# Designing a minibinder against peptide deformylase

The target is peptide deformylase from Ectothiorhodospiraceae, an enzyme that removes the formyl group from newly made proteins.

Target sequence (possibly one domain of the protein): MIREILAHPDPRLRQVSRPVERFDDELRSLVDDMIDTMHDAEGIGLAAVQIGVHLRLAVMKVDENPLRIMINPEYEKLGEPMELDEGCLSVPGVREKTKSRVDRVHVRALDLEGQPYEFEANGLEAACVQHECDHIDGHLYVDCLSNVRRARVLKRYRRERERAAERETRD

Starting binder, 69 residues: SEERRRDVIRRQRRLAEERAETERRLREAEGDPGLAEEARRLRRELRMVIFTARHILEYYEAGSDFILV

Backbone model:
């Protein structure tokens, strides 16, 4: 099922998510919906908070890497800062260069049965881990930008939101 | 560059092979009512392979890597 993706400045995006404690069919159904929602939105990652579910849970599919279902993820920075064009499904229609993401991380998470697993992520996959874990803690990627870059990207974003809202009112 | 172009071609070839194999398995699973769950999983895998191939081409055309998460 496709879920609605919350958009900034929805205050639910700023809440810290709680750990997953029950590994049941409801969790499996939620993960299925998250994967479907991510693909429909053409994103390569999605955190549960972005659909209004405050669980420490994210899914991602980056390049040829396996589909990752990360439950209660933790990670350790191993690499060096890299520059990339970063966007978010919860700040739609804008992208900005970030320099805060490291290019390698070691991840520990639980699977759908609650069993621990680990992997190293590199490049874009590493950036996605850091982005999704930020969501889980109530942060958006714009928080990482300099004041000037943040103001600029948010100004563009607000203008696009205003135009969309005006179209809906007229209709 | 030539190296980037050859890498993209190589990855697209591998993904095309993976797509074809996934499609073959899906056709077998869809022909068997007892494999409905496997067919659902294979449809997801097929969609992932198609998406990955498209996204890699988008990176190449853009000339830089980007993420949308």
């Amino acid at each position: 099922m496709i879920r609605e993706i919350l958009a900034h400045p929805d205050p639910r995006l700023r809440q810290v998510s709680r750990p997953v404690e029950r590994f049941d069919d409801e969790l499996r159904s939620l993960v299925d919906d998250m994967i479907d929602t991510m693909h429909d939105a053409e994103g390569i990652g999605l955190a549960a908070v972005q659909i209004g579910v405050h669980l420490r849970l994210a899914v991602m599919k980056v390049d040829e890497n396996p589909l990752r279902i990360m439950i209660n993820p933790e990670y350790e920075k191993l690499g060096e800062p890299m520059e990339l064009d970063e966007g978010c499904l919860s700040v739609p229609g804008v992208r900005e260069k970030t320099k805060s993401r490291v290019d390698r991380v070691h991840v520990r998470a639980l699977d759908l049965e609650g069993q621990p697993y680990e992997f190293e992520a590199n490049g874009l996959e590493a950036a996605c881990v850091q982005h999704e874990c930020d969501h889980i803690d109530g942060h958006l990627y714009v928080d990482c930008l300099s004041n000037v870059r943040r103001a600029r990207v948010l100004k563009r974003y607000r203008r696009e939101r205003e135009r969309a809202a005006e179209r809906e009112t007229r209709d | 560059s030539e190296e980037r172009r050859r890498d993209v071609i190589r990855r697209q070839r591998r993904l095309a092979e993976e797509r074809a194999e996934t499609e073959r398995r899906l056709r077998e699973a869809e022909g068997d009512p007892g494999l409905a769950e496997e067919a659902r999983r294979l449809r997801r895998e097929l969609r992932m392979v198609i998406f990955t191939a498209r996204h890699i081409l988008e990176y190449y055309e853009a000339g830089s890597d980007f993420i949308l998460v």

The target's site combines a pocket lined by I44, G45, C128 and H131, a strand running from L84 to G87, and a surface rich in acids, including D32, D36, E42, D63 and E64. The binder lays helix 2 across that surface, pairs its short strand with the target's, and puts its terminal V69 in the pocket.

All structures and binding outcomes here come from computation, and none is measured. Each design alters the baseline, the best binder so far, which is initially the starting sequence.

## Design 1: R44A, F51A, V69G

What happens when two helix 2 side chains and the terminal valine are cut back?

Result: The design ranks far lower, with no reliable pose. In the baseline, binder R44 forms a salt bridge with target D32, F51 rests against target E42 and I44, and V69 occupies the pocket. Removing all this together probably leaves too little grip.

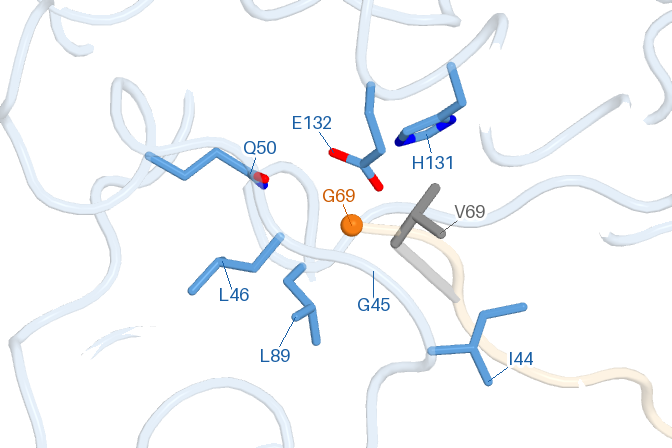
V69G near target I44, G45 and H131, with the old side chain gray, the new one orange and target residues blue. Only one of the repeated predictions is pictured each time, with dashes for its possible hydrogen bonds; only those that persist from model to model count as bonds in the text.

## Design 2: T52S, F66K, I67V

How do a serine in helix 2 and a lysine and valine in the strand fare?

Result: The modelled interface deteriorates sharply, and the binder cannot be placed with confidence. Its original T52 hydrogen-bonds to target K61, F66 lies against target D85 and R95, and I67 nestles among target I44, L84 and L124. Lost nonpolar surface may be responsible.

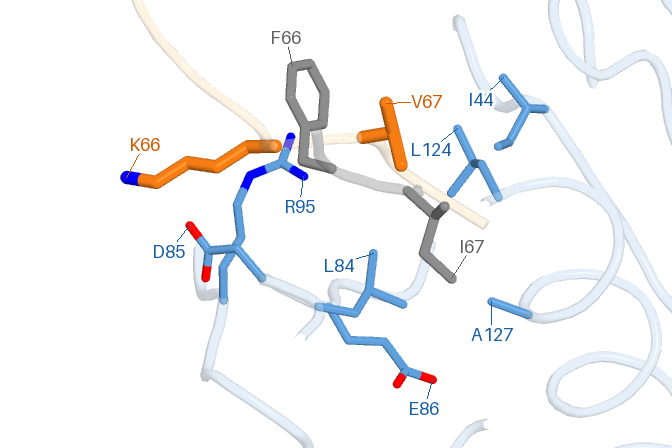
I67V and F66K near target I44, D85, R95 and L124.

## Design 3: F51S, V69Q

What if binder positions 51 and 69 both become polar?

Result: The pair is predicted to be very harmful. No trustworthy pose emerges, so new contacts cannot be read. Serine gives up the ring that touches target I44, and glutamine brings an amide to a pocket that held valine.

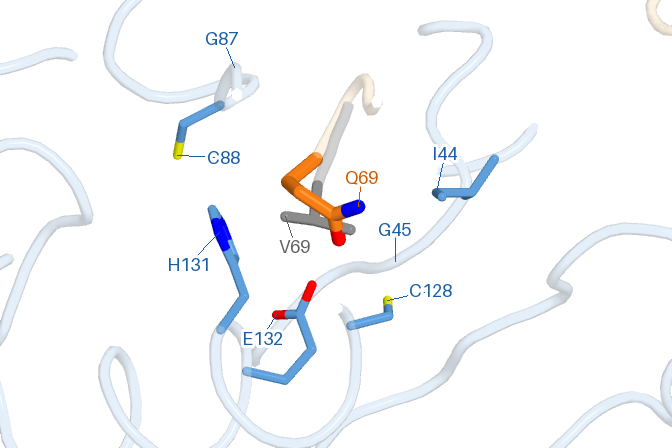
V69Q near target G45, C128 and H131.

## Design 4: R10E, M48E, V69A

What do two glutamates and a terminal alanine do?

Result: Together they are predicted to be harmless, and the baseline stays. Binder position 10 has no lasting target contact either way, and E48 lies against target K61 and L67 as methionine did. A69 loses touch with target I44, C128 and E132 but keeps its backbone hydrogen bonds to target Q50, G87 and L89, suggesting that the backbone does much of the anchoring.

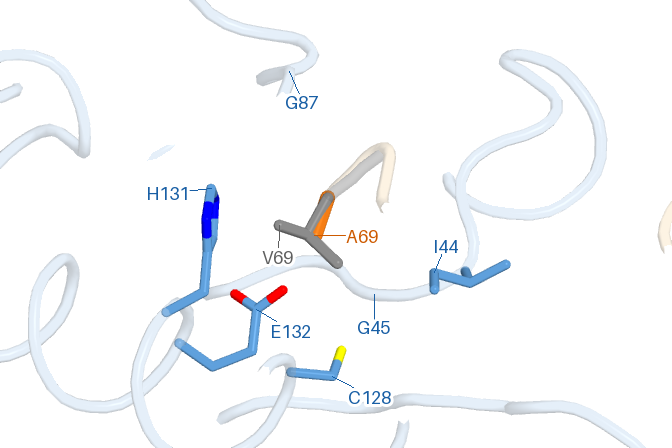
V69A near target I44, G45 and H131.

## Design 5: F51I, T52I, Y59L

How does helix 2 respond to three aliphatic replacements?

Result: The design falls far behind in the prediction and lacks a dependable pose. The binder gives up the rings resting on target I44 and L124, along with the T52 hydroxyl near target K61 and D63. Which loss matters most is unresolved.

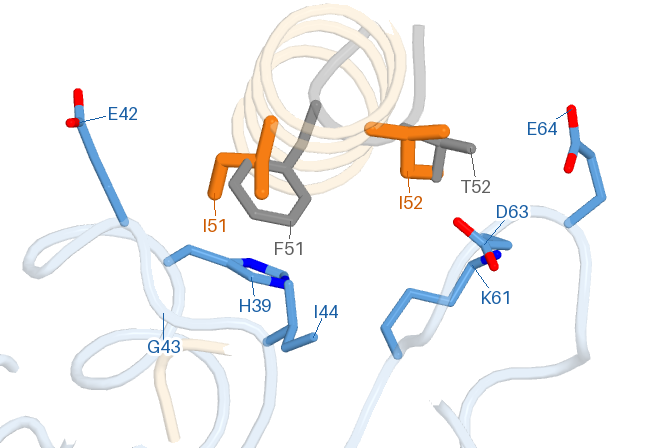
F51I and T52I near target E42, I44, K61 and D63.

## Design 6: F51D, L68Y

What follows from an acid in helix 2 and a tyrosine in the strand?

Result: These changes are predicted to weaken binding. Binder D51 trades contact with target E42 and I44 for a hydrogen bond to target H39, while Y68 keeps most of leucine's contacts. Binder T52 loses its hydrogen bonds and H55 leaves target I44. An extra negative charge may sit poorly on this acidic surface.

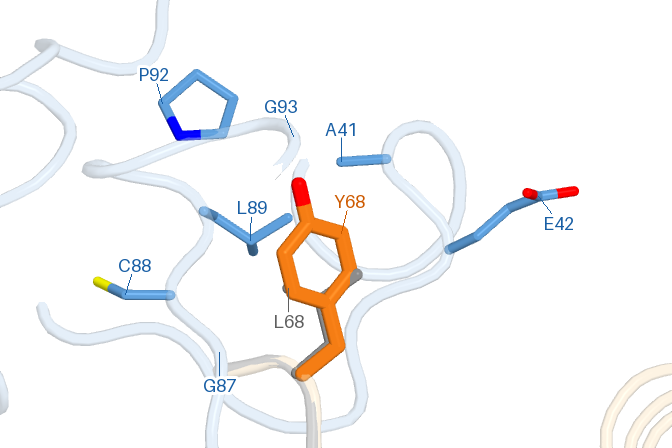
L68Y near target G87, C88 and L89.

## Design 7: R40K, R47Q, I56H

What happens when three positions along helix 2 change?

Result: The design ranks much lower, with no credible pose. In the baseline, binder R47 leans on target H39, while R40 and I56 only graze the target. Losing a positive charge may hurt, but these modest contacts do not explain so large a drop.

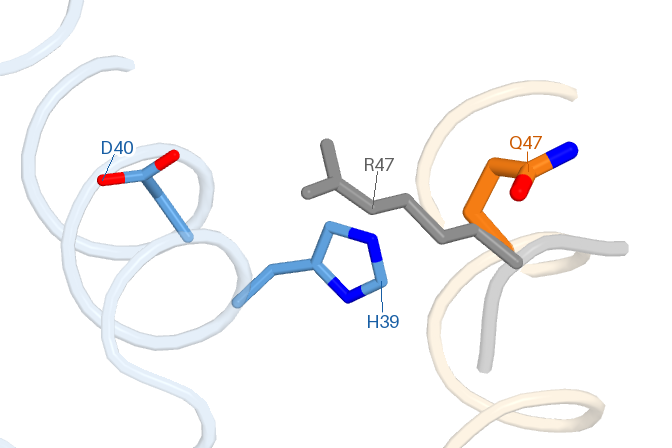
R47Q near target H39 and D40.

## Design 8: F51N, L68R

What about asparagine at binder position 51 and arginine at 68?

Result: The modelled interface improves, making this the new baseline. N51 replaces the ring's contacts with a hydrogen bond to the backbone of target H39. R68 keeps leucine's backbone pairing with target I44 and adds a bond to the backbone of target E42. Binder R44 gains a salt bridge with target D36, although T52 loses its hydrogen bonds. Both new side chains are donors that plausibly suit exposed carbonyls, but neither can be credited alone.

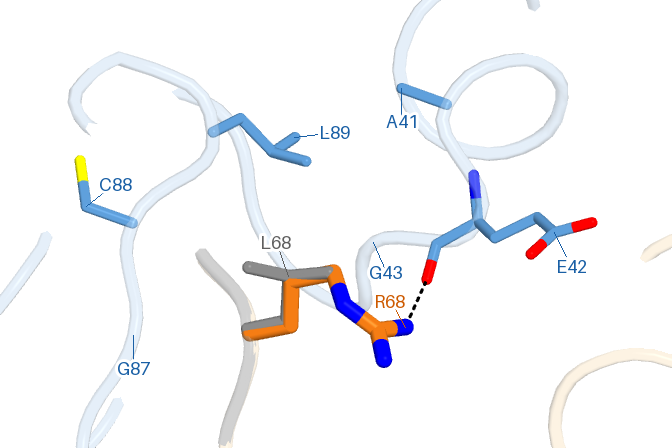
L68R near target E42, G43 and L89.

## Design 9: R44Y, S64V

How do tyrosine in helix 2 and valine in the following loop compare with the new baseline?

Result: They come out behind in the prediction. Binder Y44 touches target I35 but gives up the salt bridges to target D32 and D36. V64 touches target D85 without serine's hydrogen bond. Both changes remove partners for target acids, a likely cost.

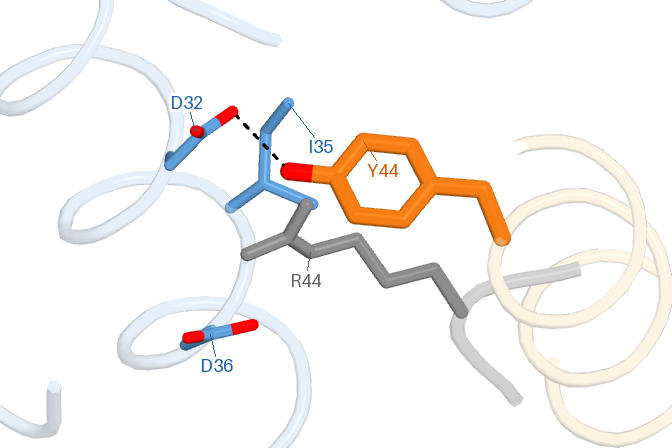
R44Y near target D32, I35 and D36.

## Design 10: R11E, R54H

What if an arginine is replaced in each of helices 1 and 2?

Result: The design ranks lower. Binder R11 forms salt bridges with target D63 and E64, whereas E11 only brushes E64. H54 gives up arginine's salt bridge with target E42 and finds no lasting contact. The binder probably matches the target's negative charge less well.

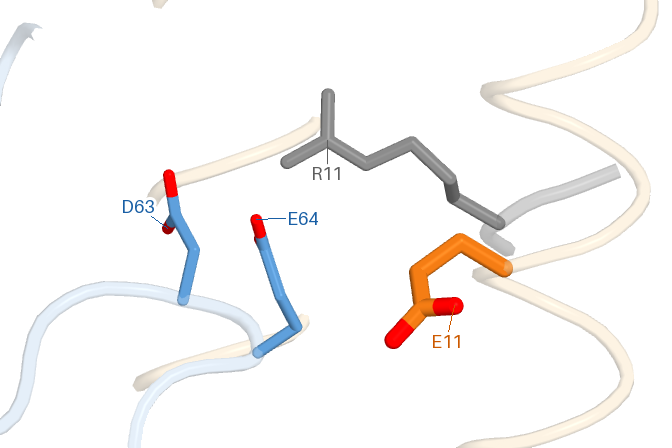
R11E near target D63 and E64.

## Design 11: R47H, M48W

How do rings fare at neighboring positions in helix 2?

Result: They are predicted to weaken binding greatly. Binder H47 still touches target H39 but lacks the salt bridge R47 now makes with target D36. W48 keeps target K61 and L67 but leaves H39, and binder N51 loses its bond to that histidine's backbone. Tryptophan's bulk may disturb the helix's seating.

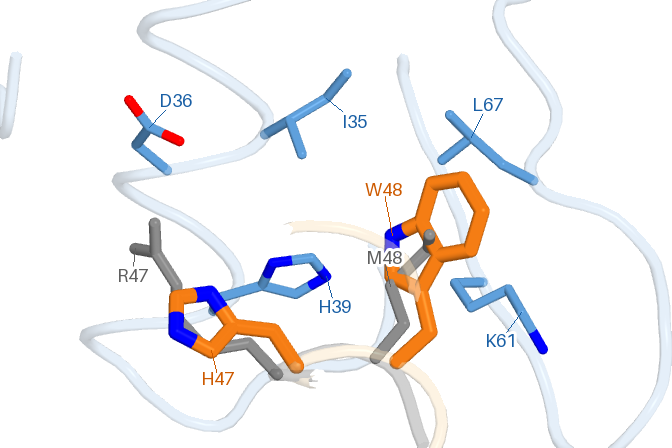
M48W and R47H near target D36, H39, K61 and L67.

## Design 12: R11Q, V49I, Y59R

What do glutamine in helix 1 and isoleucine and arginine in helix 2 bring?

Result: The design comes out far ahead in the prediction, and all three changes enter the baseline. Binder R59 keeps tyrosine's contact with target L124 and adds a salt bridge to target D63, which I56 now also touches. Q11 gives up the salt bridges to target D63 and E64, and position 49 stays clear of the target. R59 is the likeliest contributor, since arginine offers both a nonpolar stem and a charged tip, but it is not tested alone.

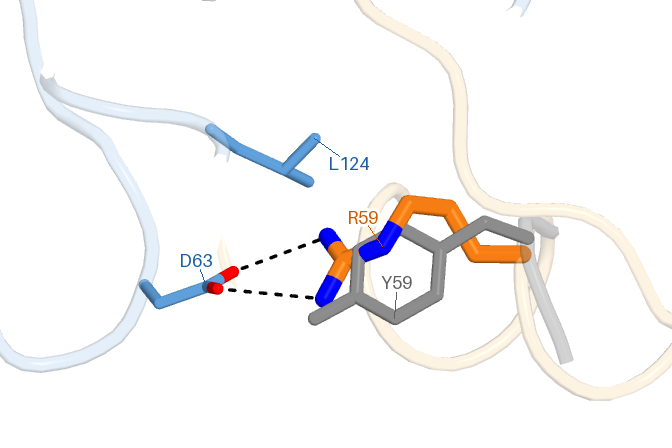
Y59R near target D63 and L124.

## Design 13: I56V, D65E, V69I

What happens with three conservative changes?

Result: The modelled interface deteriorates. Binder V56 loosens isoleucine's contact with target D63, and E65 loses aspartate's contact with target L124. I69 keeps its backbone bonds but exchanges target I44 for E132. Several small losses of fit may add up.

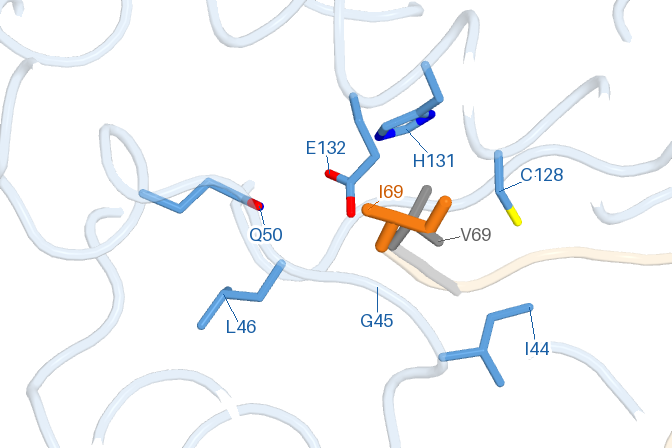
V69I near target I44, C128, H131 and E132.

## Design 14: S64I, I67F

How do larger nonpolar residues fare in the binder's loop and strand?

Result: This pair is predicted to be harmful. Binder I64 cannot make serine's hydrogen bond to target D85. F67 keeps isoleucine's contacts and adds target H131, yet binder R47 loses its salt bridge with target D36. A bulkier strand may shift the helix.

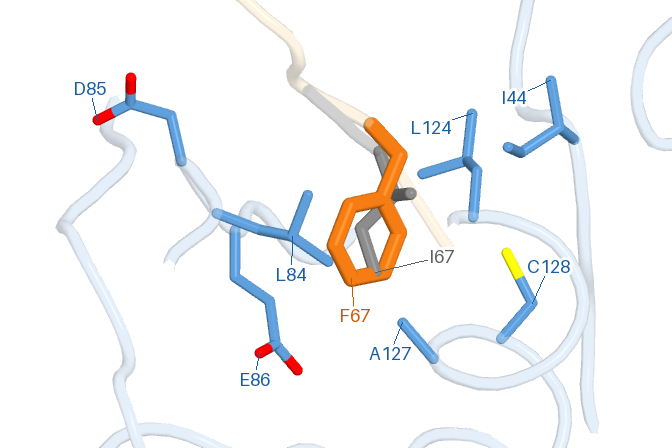
I67F near target I44, L84 and L124.

## Design 15: M48F, I67F

What if phenylalanine occupies binder positions 48 and 67?

Result: The design ranks far lower. Both rings keep their predecessors' contacts, so these alone do not explain the drop. As in design 14, binder R47 parts from target D36 and N51 from target H39, hinting that F67 unsettles the helix.

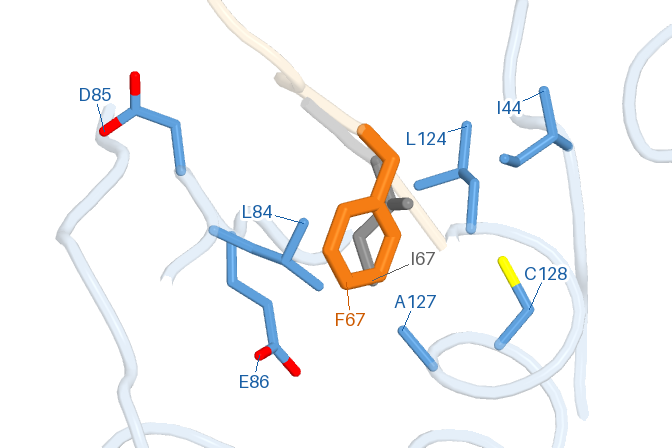
I67F near target L84, D85 and A127.

## Design 16: M48E, N51F, R68V

What happens when binder F51 returns alongside glutamate at 48 and valine at 68?

Result: The combination is predicted to weaken binding. E48 hydrogen-bonds to target H39 but leaves target L67. F51 regains target E42 and I44 at the expense of asparagine's hydrogen bond, now made to the backbone of target G43. V68 loses arginine's bond to the E42 backbone. Since M48E appears in the harmless design 4, the other changes are likelier causes.

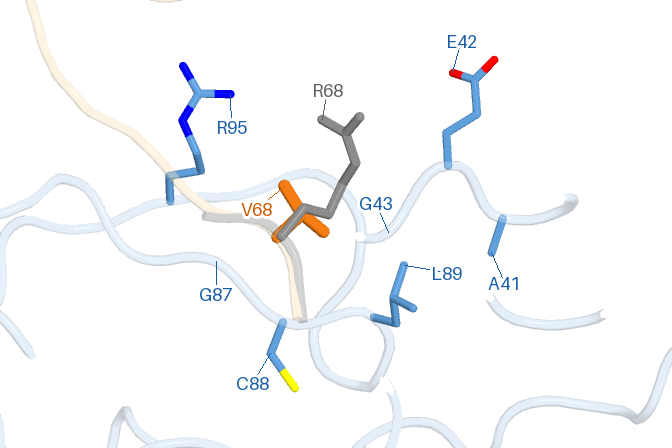
R68V near target E42, L89 and R95.

## Design 17: H55I, I67N, V69I

How does asparagine in the strand fare with isoleucines in helix 2 and at the terminus?

Result: The modelled interface deteriorates severely. Of isoleucine's nonpolar partners, binder N67 keeps only target L124, and it loses the backbone bond to target D85. I55 leaves target I44, and I69 loses the bond to target Q50. An amide probably suits the hydrophobic recess around binder position 67 poorly.

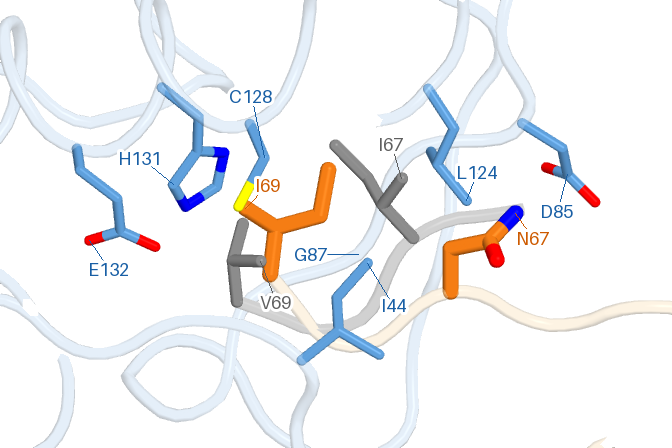
V69I and I67N near target I44, L124 and H131.

## Design 18: R54Y, V69Q

What do tyrosine in helix 2 and a terminal glutamine do?

Result: They are predicted to be strongly harmful. Binder Y54 forfeits the salt bridge with target E42. Q69 hydrogen-bonds to target H131 but loses target I44 and the backbone bond to target L89, suggesting that it sits differently in the pocket.

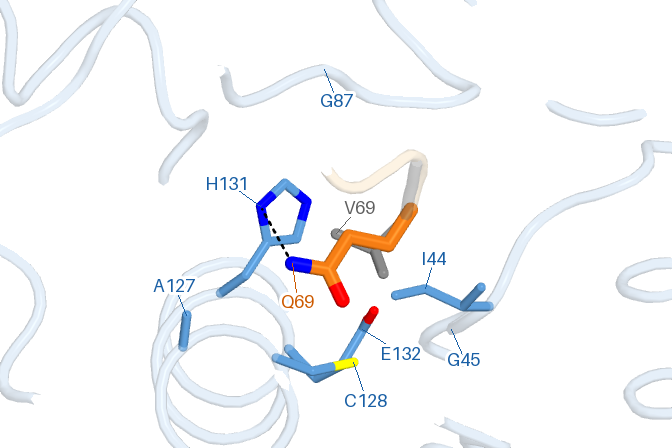
V69Q near target I44, C128 and H131.

## What the predictions favor

Design 12 is the best overall and ranks far above the start, with a confidently modelled interface. It carries R11Q, V49I, F51N, Y59R and L68R.

Final sequence: SEERRRDVIRQQRRLAEERAETERRLREAEGDPGLAEEARRLRRELRMIINTARHILERYEAGSDFIRV

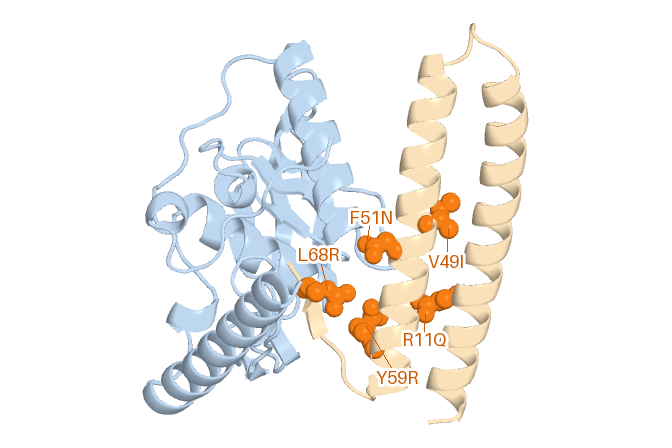
The final complex, with the target pale blue, the binder pale orange and side chains that differ from the start as orange spheres.

Because changes always come in groups, preferences at single positions are inferences. The predictions favor a binder strand paired with target I44, D85 and G87, with isoleucine at 67 in the hydrophobic recess and valine, or possibly alanine, at 69 in the pocket.

Along helix 2, they favor arginines facing target acids: binder R44 and R47 near target D32 and D36, R54 near target E42, and R59 near target D63. Binder N51 and R68 supply donors to the target backbone, and S64 supplies one to target D85. Flexible M48 lies against target H39, K61 and L67, while H55 covers target I44.

The predictions argue against bulky rings at binder positions 48 and 67, a polar residue at 67, glycine or larger side chains at 69, and removing the arginines that pair helix 2 with the target's acids.